The target is the PTS lactose/cellobiose transporter subunit IIA from Carnobacterium.

Target sequence: MNDEMNQVAMQIILHAGNARQVIFEVFDEIGDEHFDHAKELLKEAKKEIVLAHKAQTETIQAEASGIHHDFSLLFAHAQDTLMTISSEWNIANKMVSLVEKLTKK

Starting minibinder: SSERARRILAFVIRELAFINWDDEDDREHAKDLLEILSKLRKNVDDEDDLEVIEALKSYIRRKLAEQ

Co-folded model of the target and the binder:
């Protein structure tokens, strides 16, 4: 079993999940027209995405330097999970701007 | 191995497709991808793989310079 790669994968999934939790709160704040707070939450969620990216790139950097890791299906899944949640962040970011424009005159 | 090098290259290409070059945090991620390519280059002998690595490095450097 590839414990090291699976442990990094779990770390990535944890940070991505933390980001997603905050992203869903952004939509709640949009609905309440708390746009400044929604923008603050987006920054908080982005910090989690950045942490996930750093864990991912540190692992790939080690492989690029010649350190051998066995293939981990969980790590591949973690990369896809992070990509999905990063896309959700981008959509939420656009939605804050859109709804703010539509409710302000 | 060539298979491992190709998997790392595919990872970099996929990540680059999602870079928002207007975002500072995304530009920092792109710099991390550039470092991955630099380290990979030192451990790859295949001429075709080296050519892809250099093309990707040139692309990232150009995009970063445009900001």
């Amino acid at each position: 079993m590839n414990d090291e790669m699976n442990q990094v994968a779990m770390q990535i999934i944890l940070h991505a999940g933390n980001a997603r939790q905050v992203i869903f709160e952004v939509f709640d704040e949009i609905g309440d027209e708390h746009f400044d707070h929604a923008k603050e939450l987006l920054k908080e969620a982005k910090k989690e995405i950045v942490l996930a990216h750093k864990a991912q790139t540190e692992t790939i950097q080690a492989e690029a330097s010649g350190i051998h890791h066995d293939f981990s299906l969980l790590f591949a899944h973690a990369q896809d999970t992070l990509m999905t949640i990063s896309s959700e962040w981008n959509i939420a970011n656009k939605m804050v701007s859109l709804v703010e424009k539509l409710t302000k005159k | 191995s060539s298979e491992r090098a190709r998997r790392i290259l595919a990872f970099v290409i996929r990540e680059l497709a999602f870079i928002n070059w207007d975002d500072e945090d995304d530009r920092e991620h792109a710099k991390d991808l550039l470092e991955i390519l630099s380290k990979l280059r030192k451990n790859v002998d295949d001429e075709d793989d080296l050519e892809v690595i250099e093309a990707l490095k040139s692309y990232i450097r150009r995009k970063l310079a445009e900001q």

All structures and binding outcomes here come from computed models of the complex, not from measurements.

The first step gives the binder histidine in place of Ile8, asparagine in place of His29 and histidine in place of Lys39. It is predicted to bind far worse, with no reliable docking. Ile8 had rested on the target's Ile60, Glu63 and Ala64, where a polar ring probably fits poorly, but the other two mutations also alter contact residues.

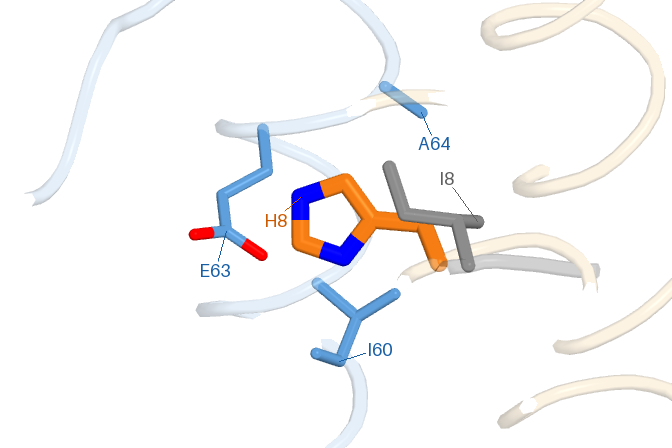
Histidine (orange) in place of Ile8 (gray), laid onto the earlier pose beside target Ile60, Glu63 and Ala64 (blue). Throughout, dashed lines are the polar contacts of just the one model drawn; the text goes by what most predictions agree on, which may be fewer bonds.

Again from the start, asparagine in place of both Phe18 and His29, with threonine in place of Glu35, gives worse predicted binding. Asn18 still meets target Met83, but Asn29 only grazes target His53, and Thr35 remains peripheral. The binder's second helix also loses contacts with target Lys54, Thr57 and Gln61, suggesting a looser fit.

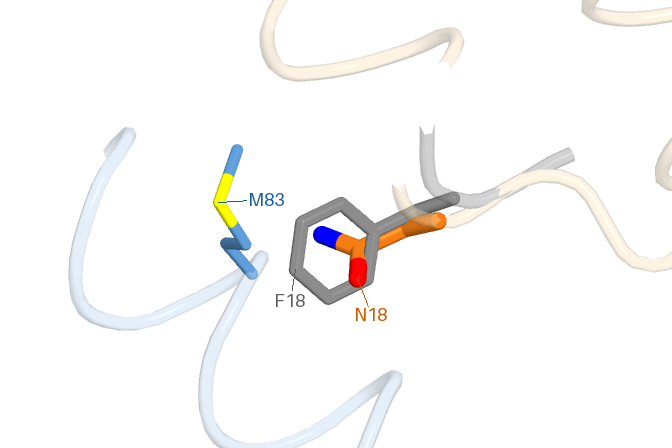
Asparagine in place of Phe18, with target Met83.

Next come asparagine in place of Arg14, lysine in place of Asp25 and methionine in place of Ile36. Predicted binding is far worse, and the binder's placement is uncertain. Arg14 had paired with target Asp80, and Ile36 had covered target Thr57, Ile60 and Gln61. Asp25 lay against target Lys46, which might repel a lysine.

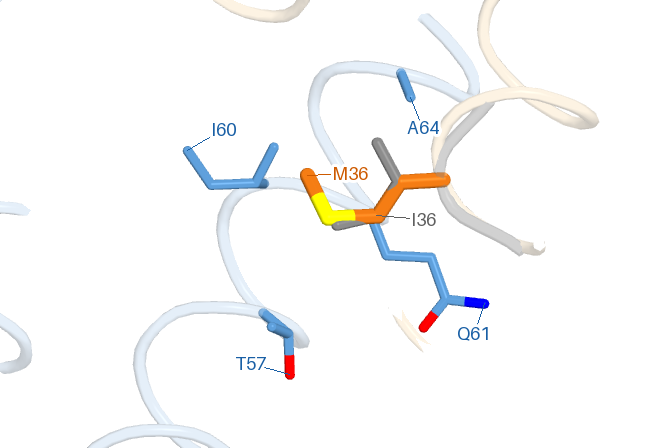
Methionine in place of Ile36, laid onto the earlier pose beside target Thr57, Ile60, Gln61 and Ala64.

With proline in place of Arg4, asparagine in place of Phe11 and phenylalanine in place of Leu33, the design is predicted to bind far worse. No convincing complex forms. Asparagine lacks the broad ring that lay on target Gln56, Ile60 and Gln79, and proline may disturb the binder's first helix.

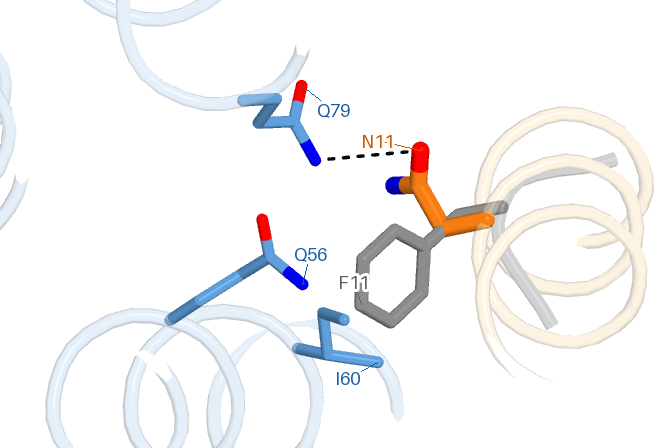
Asparagine in place of Phe11, with target Gln56, Ile60 and Gln79.

Serine in place of Arg14, leucine in place of Glu15 and histidine in place of Phe18 make modelled binding far worse, leaving the pose unresolved. The side chains that bridged to target Asp80 and hydrogen-bonded to target Gln56 disappear together, which may be more than this helix can spare.

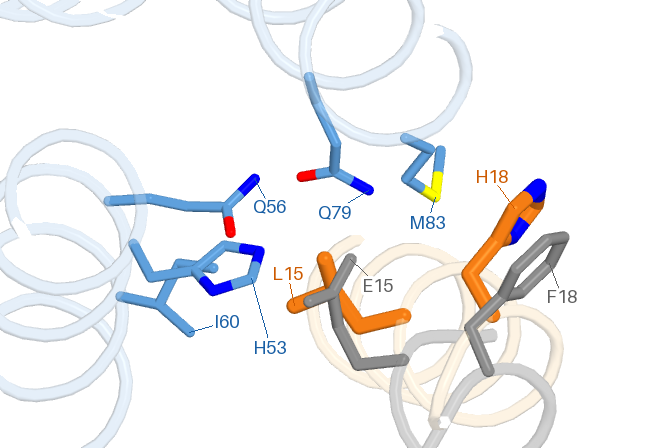
Leucine in place of Glu15 and histidine in place of Phe18, with target His53, Gln56, Ile60, Gln79 and Met83.

The next step puts serine in place of Lys39, isoleucine in place of Leu40 and glycine in place of Asn43, and is predicted to bind worse. Ser39 gains a hydrogen bond to target Gln61, and Ile40 stays on target Ala64. Glycine, however, gives up Asn43's hydrogen bonding to the target backbone at Ala64 and Ser65, and the binder's Ile8 and Ile36 lose some packing.

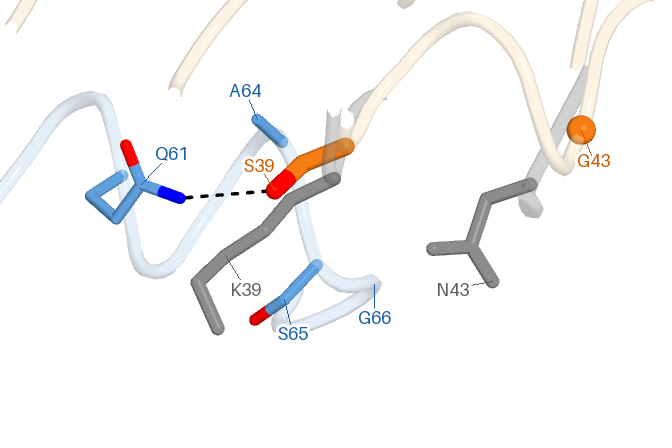
Serine in place of Lys39 and glycine in place of Asn43, with target Gln61, Ala64, Ser65 and Gly66.

Arginine in place of Ile13, asparagine in place of Phe18 and tyrosine in place of His29 yield a design predicted to bind far better than the start. Tyr29 keeps a ring against target His53 and adds a hydrogen bond to target Gln56. Asn18 stays on target Met83 while its backbone bonds to target Asn90. Arg13 makes no lasting contact, and the binder's Asp32 loses its salt bridge to target Lys54. Since Asn18 also appeared in a poorer variant, tyrosine's combination of ring and hydroxyl is a tempting explanation, though nothing isolates it. All three mutations carry forward in the best design so far.

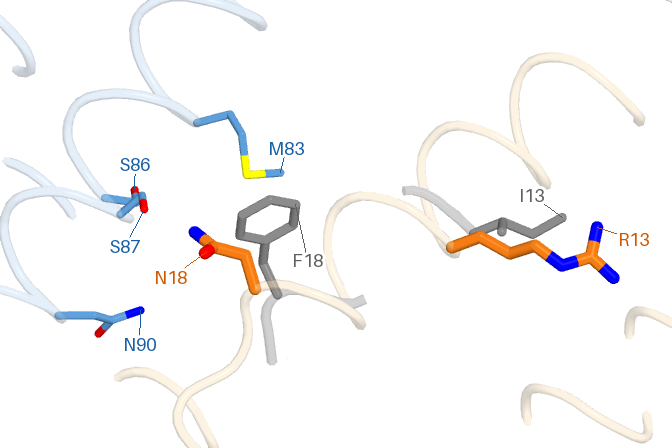
Asparagine in place of Phe18 and arginine in place of Ile13, with target Met83, Ser86, Ser87 and Asn90.

On that background, histidine in place of Arg4, methionine in place of Glu15 and glutamate in place of Asp23 worsen predicted binding. His4 preserves the hold on target Glu63, but position 23 trades a salt bridge with target Lys46 for packing on target Trp89. Asn18 also loses its backbone bond. New contacts, including the binder's Asn20 with target Asn90, apparently do not compensate.

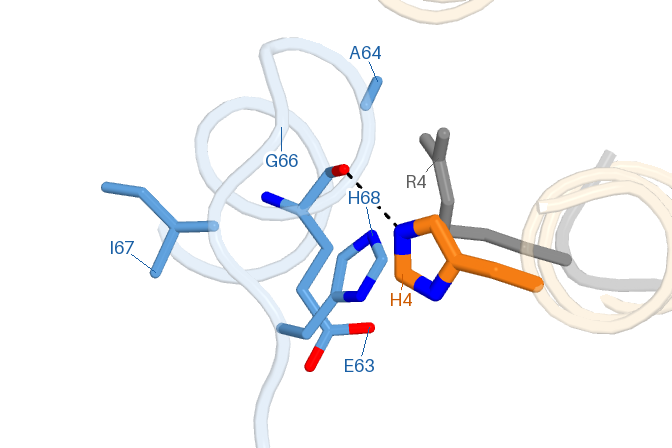
Histidine in place of Arg4, with target Glu63, Gly66 and His68.

Phenylalanine in place of Arg14, valine in place of Glu15 and histidine in place of Asn18 follow, and expected binding is far worse. Both rings touch target Met83, but the hydrogen bonds from position 18 to target Asn90 and from Arg4 to the target backbone vanish. Extra bulk here seems a poor exchange for them.

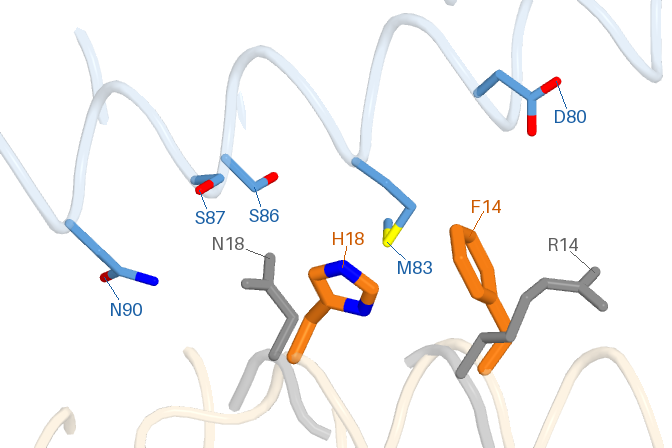
Histidine in place of Asn18 and phenylalanine in place of Arg14, with target Asp80, Met83 and Asn90.

Lysine in place of Arg4, glycine in place of Glu35 and alanine in place of Glu51 leave predicted binding about the same and are not kept. Lysine, also long and positive, reproduces arginine's contacts with target Glu63. The two replaced glutamates had little or no contact to lose.

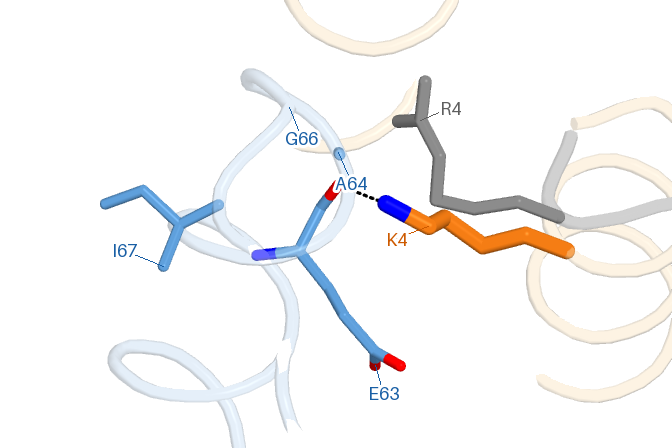
Lysine in place of Arg4, with target Glu63, Ala64, Gly66 and Ile67.

With glycine in place of Ala17, threonine in place of Glu35 and lysine in place of Val52, the binder is predicted to bind better, and this becomes the best design so far. The contacts do not explain why: positions 17 and 52 never settle against the target, and position 35 only brushes target Gln61 before and after.

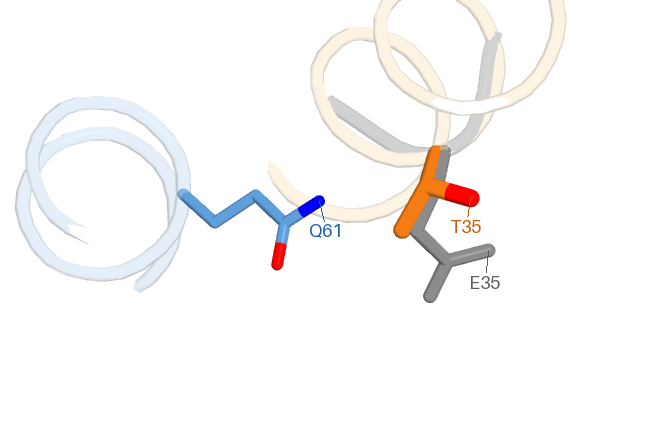
Threonine in place of Glu35, with target Gln61.

From there, tyrosine in place of Arg14, methionine in place of Glu15 and glutamate in place of Asp25 give far worse predicted binding. Tyr14 and Met15 lie on target Met83, and Glu25 stays against target Lys46 and Val50. The visible loss is between the binder's Ile8 and target Ile60, which may explain only part of so large a drop.

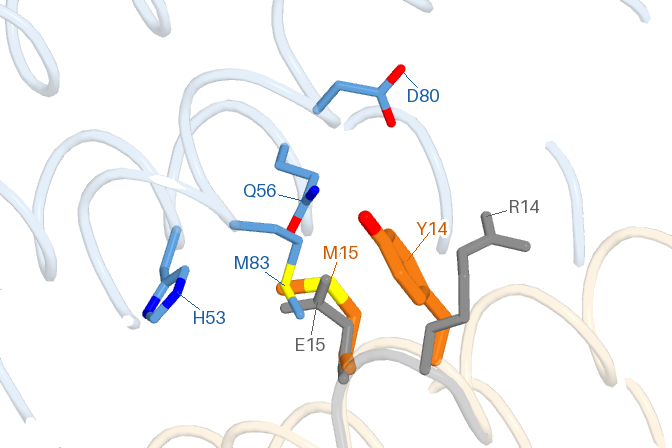
Methionine in place of Glu15 and tyrosine in place of Arg14, with target His53, Gln56, Asp80 and Met83.

A step with tryptophan in place of Arg7, leucine in place of Phe11 and glycine in place of Asp26 is predicted to bind far worse. Trp7 reaches target Ile60 and Phe75, while Leu11 keeps target Ile60 but leaves Gln56 for Gln79. The salt bridges from Arg7 to target Glu63 and from Asp26 to target Lys46 are gone, and the new hydrophobic packing seems unable to replace them.

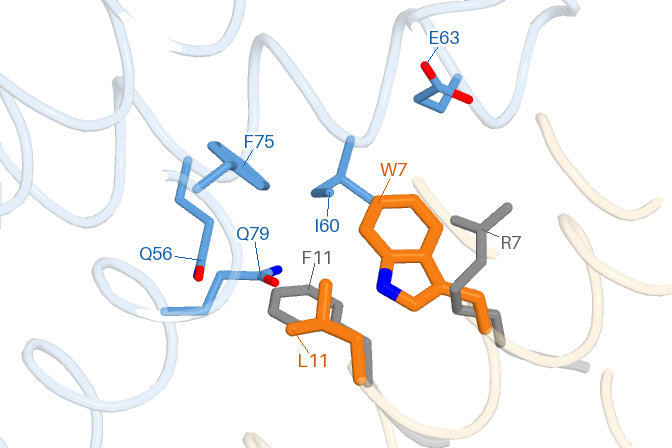
Leucine in place of Phe11 and tryptophan in place of Arg7, with target Gln56, Ile60, Glu63, Phe75 and Gln79.

When leucine in place of Phe11 joins threonine in place of Tyr29 and asparagine in place of Lys39, computed binding is far worse. All three side chains shorten. Positions 11 and 29 both let go of target Gln56, Thr29 scarcely reaches target His53, and Asn39 loses target Gln61. A hydrogen bond from the binder's Glu15 to target Gln56 returns but appears insufficient.

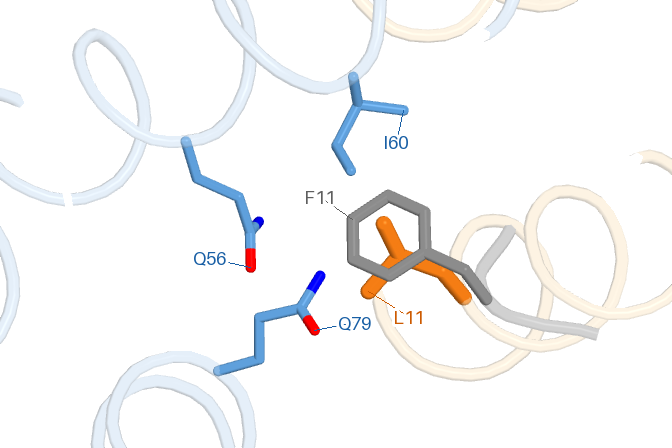
Leucine in place of Phe11, with target Gln56, Ile60 and Gln79.

Aspartate in place of Glu15, glutamate in place of Asp26 and methionine in place of Ile36 make predicted binding far worse, without a trustworthy pose. Charges are unchanged, so length and shape probably matter. Both variants carrying Met36 dock unreliably, hinting that branched isoleucine better suits the surface around target Ile60, although neither tests it alone.

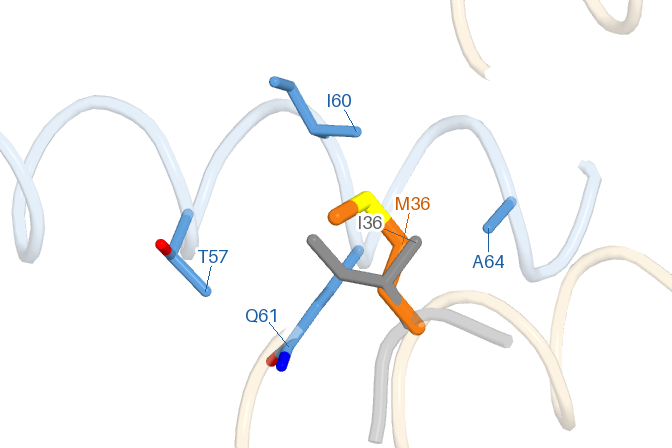
Methionine in place of Ile36, laid onto the earlier pose beside target Thr57, Ile60, Gln61 and Ala64.

With arginine in place of Ile8, threonine in place of Asn18 and asparagine in place of Tyr29, the design is predicted to bind far worse. Its position on the target is unclear. Plausible causes include a charge where Ile8 met target Ile60 and Ala64, and the missing ring against target His53.

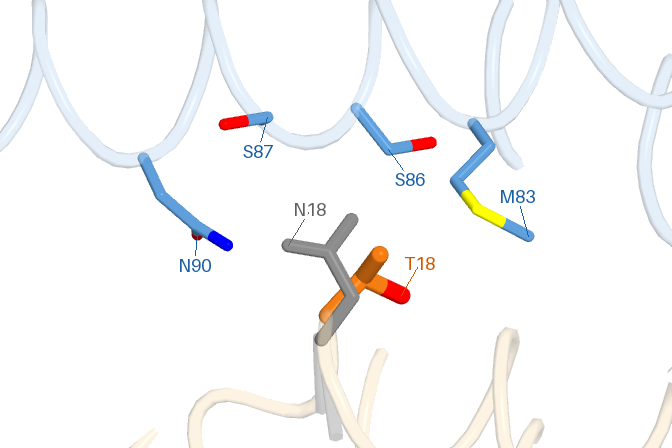
Threonine in place of Asn18, with target Met83, Ser86, Ser87 and Asn90.

Glutamine in place of Glu15, glutamate in place of Asp48 and alanine in place of Ser58 leave predicted binding essentially unchanged and are not retained. Gln15 touches target Met83 more lightly, while the binder's Asn18 gains a hydrogen bond to that residue's backbone. The other mutations lie on the third helix, without stable target contact.

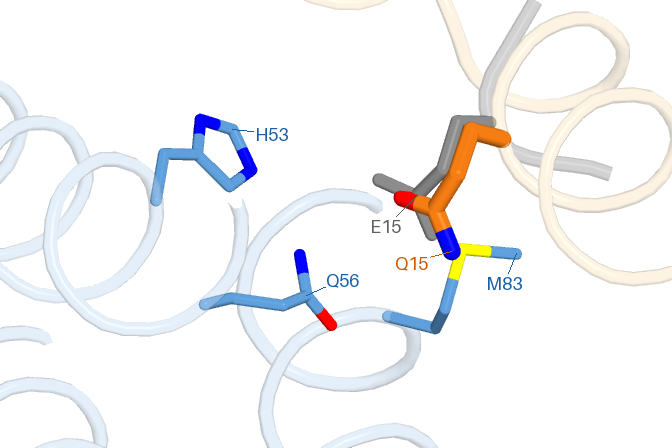
Glutamine in place of Glu15, with target His53, Gln56 and Met83.

The best design overall carries Arg13, Gly17, Asn18, Tyr29, Thr35 and Lys52. It is predicted to bind far better than the start, with a confidently modelled interface.

Final sequence: SSERARRILAFVRRELGNINWDDEDDREYAKDLLTILSKLRKNVDDEDDLEKIEALKSYIRRKLAEQ

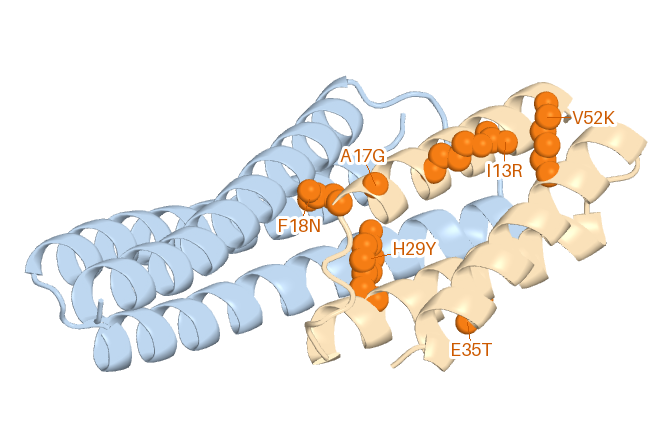
The final complex, with the target pale blue, the binder pale orange and side chains that differ from the start as orange spheres.

The predictions favor a binder that surrounds target Ile60 with hydrophobic side chains: branched Ile8 and Ile36, and aromatic Phe11. Beside them they favor Tyr29, whose ring meets target His53 and Thr57 and which hydrogen-bonds to target Gln56. Polar residues hold the edges, with Asp23 and Asp26 paired to target Lys46, Arg7 to target Glu63, and Asn43 to the backbone of target Ala64. Position 4 appears to accept arginine or lysine.

Near target Met83, the models favor glutamate or glutamine at binder position 15 and asparagine at 18. They disfavor variants that load positions 14 and 15 with hydrophobic groups, shrink the aromatic residues at 11 and 29, make position 8 polar, or give up a salt bridge to target Lys46. Because the mutations always come in groups, each of these preferences remains an inference.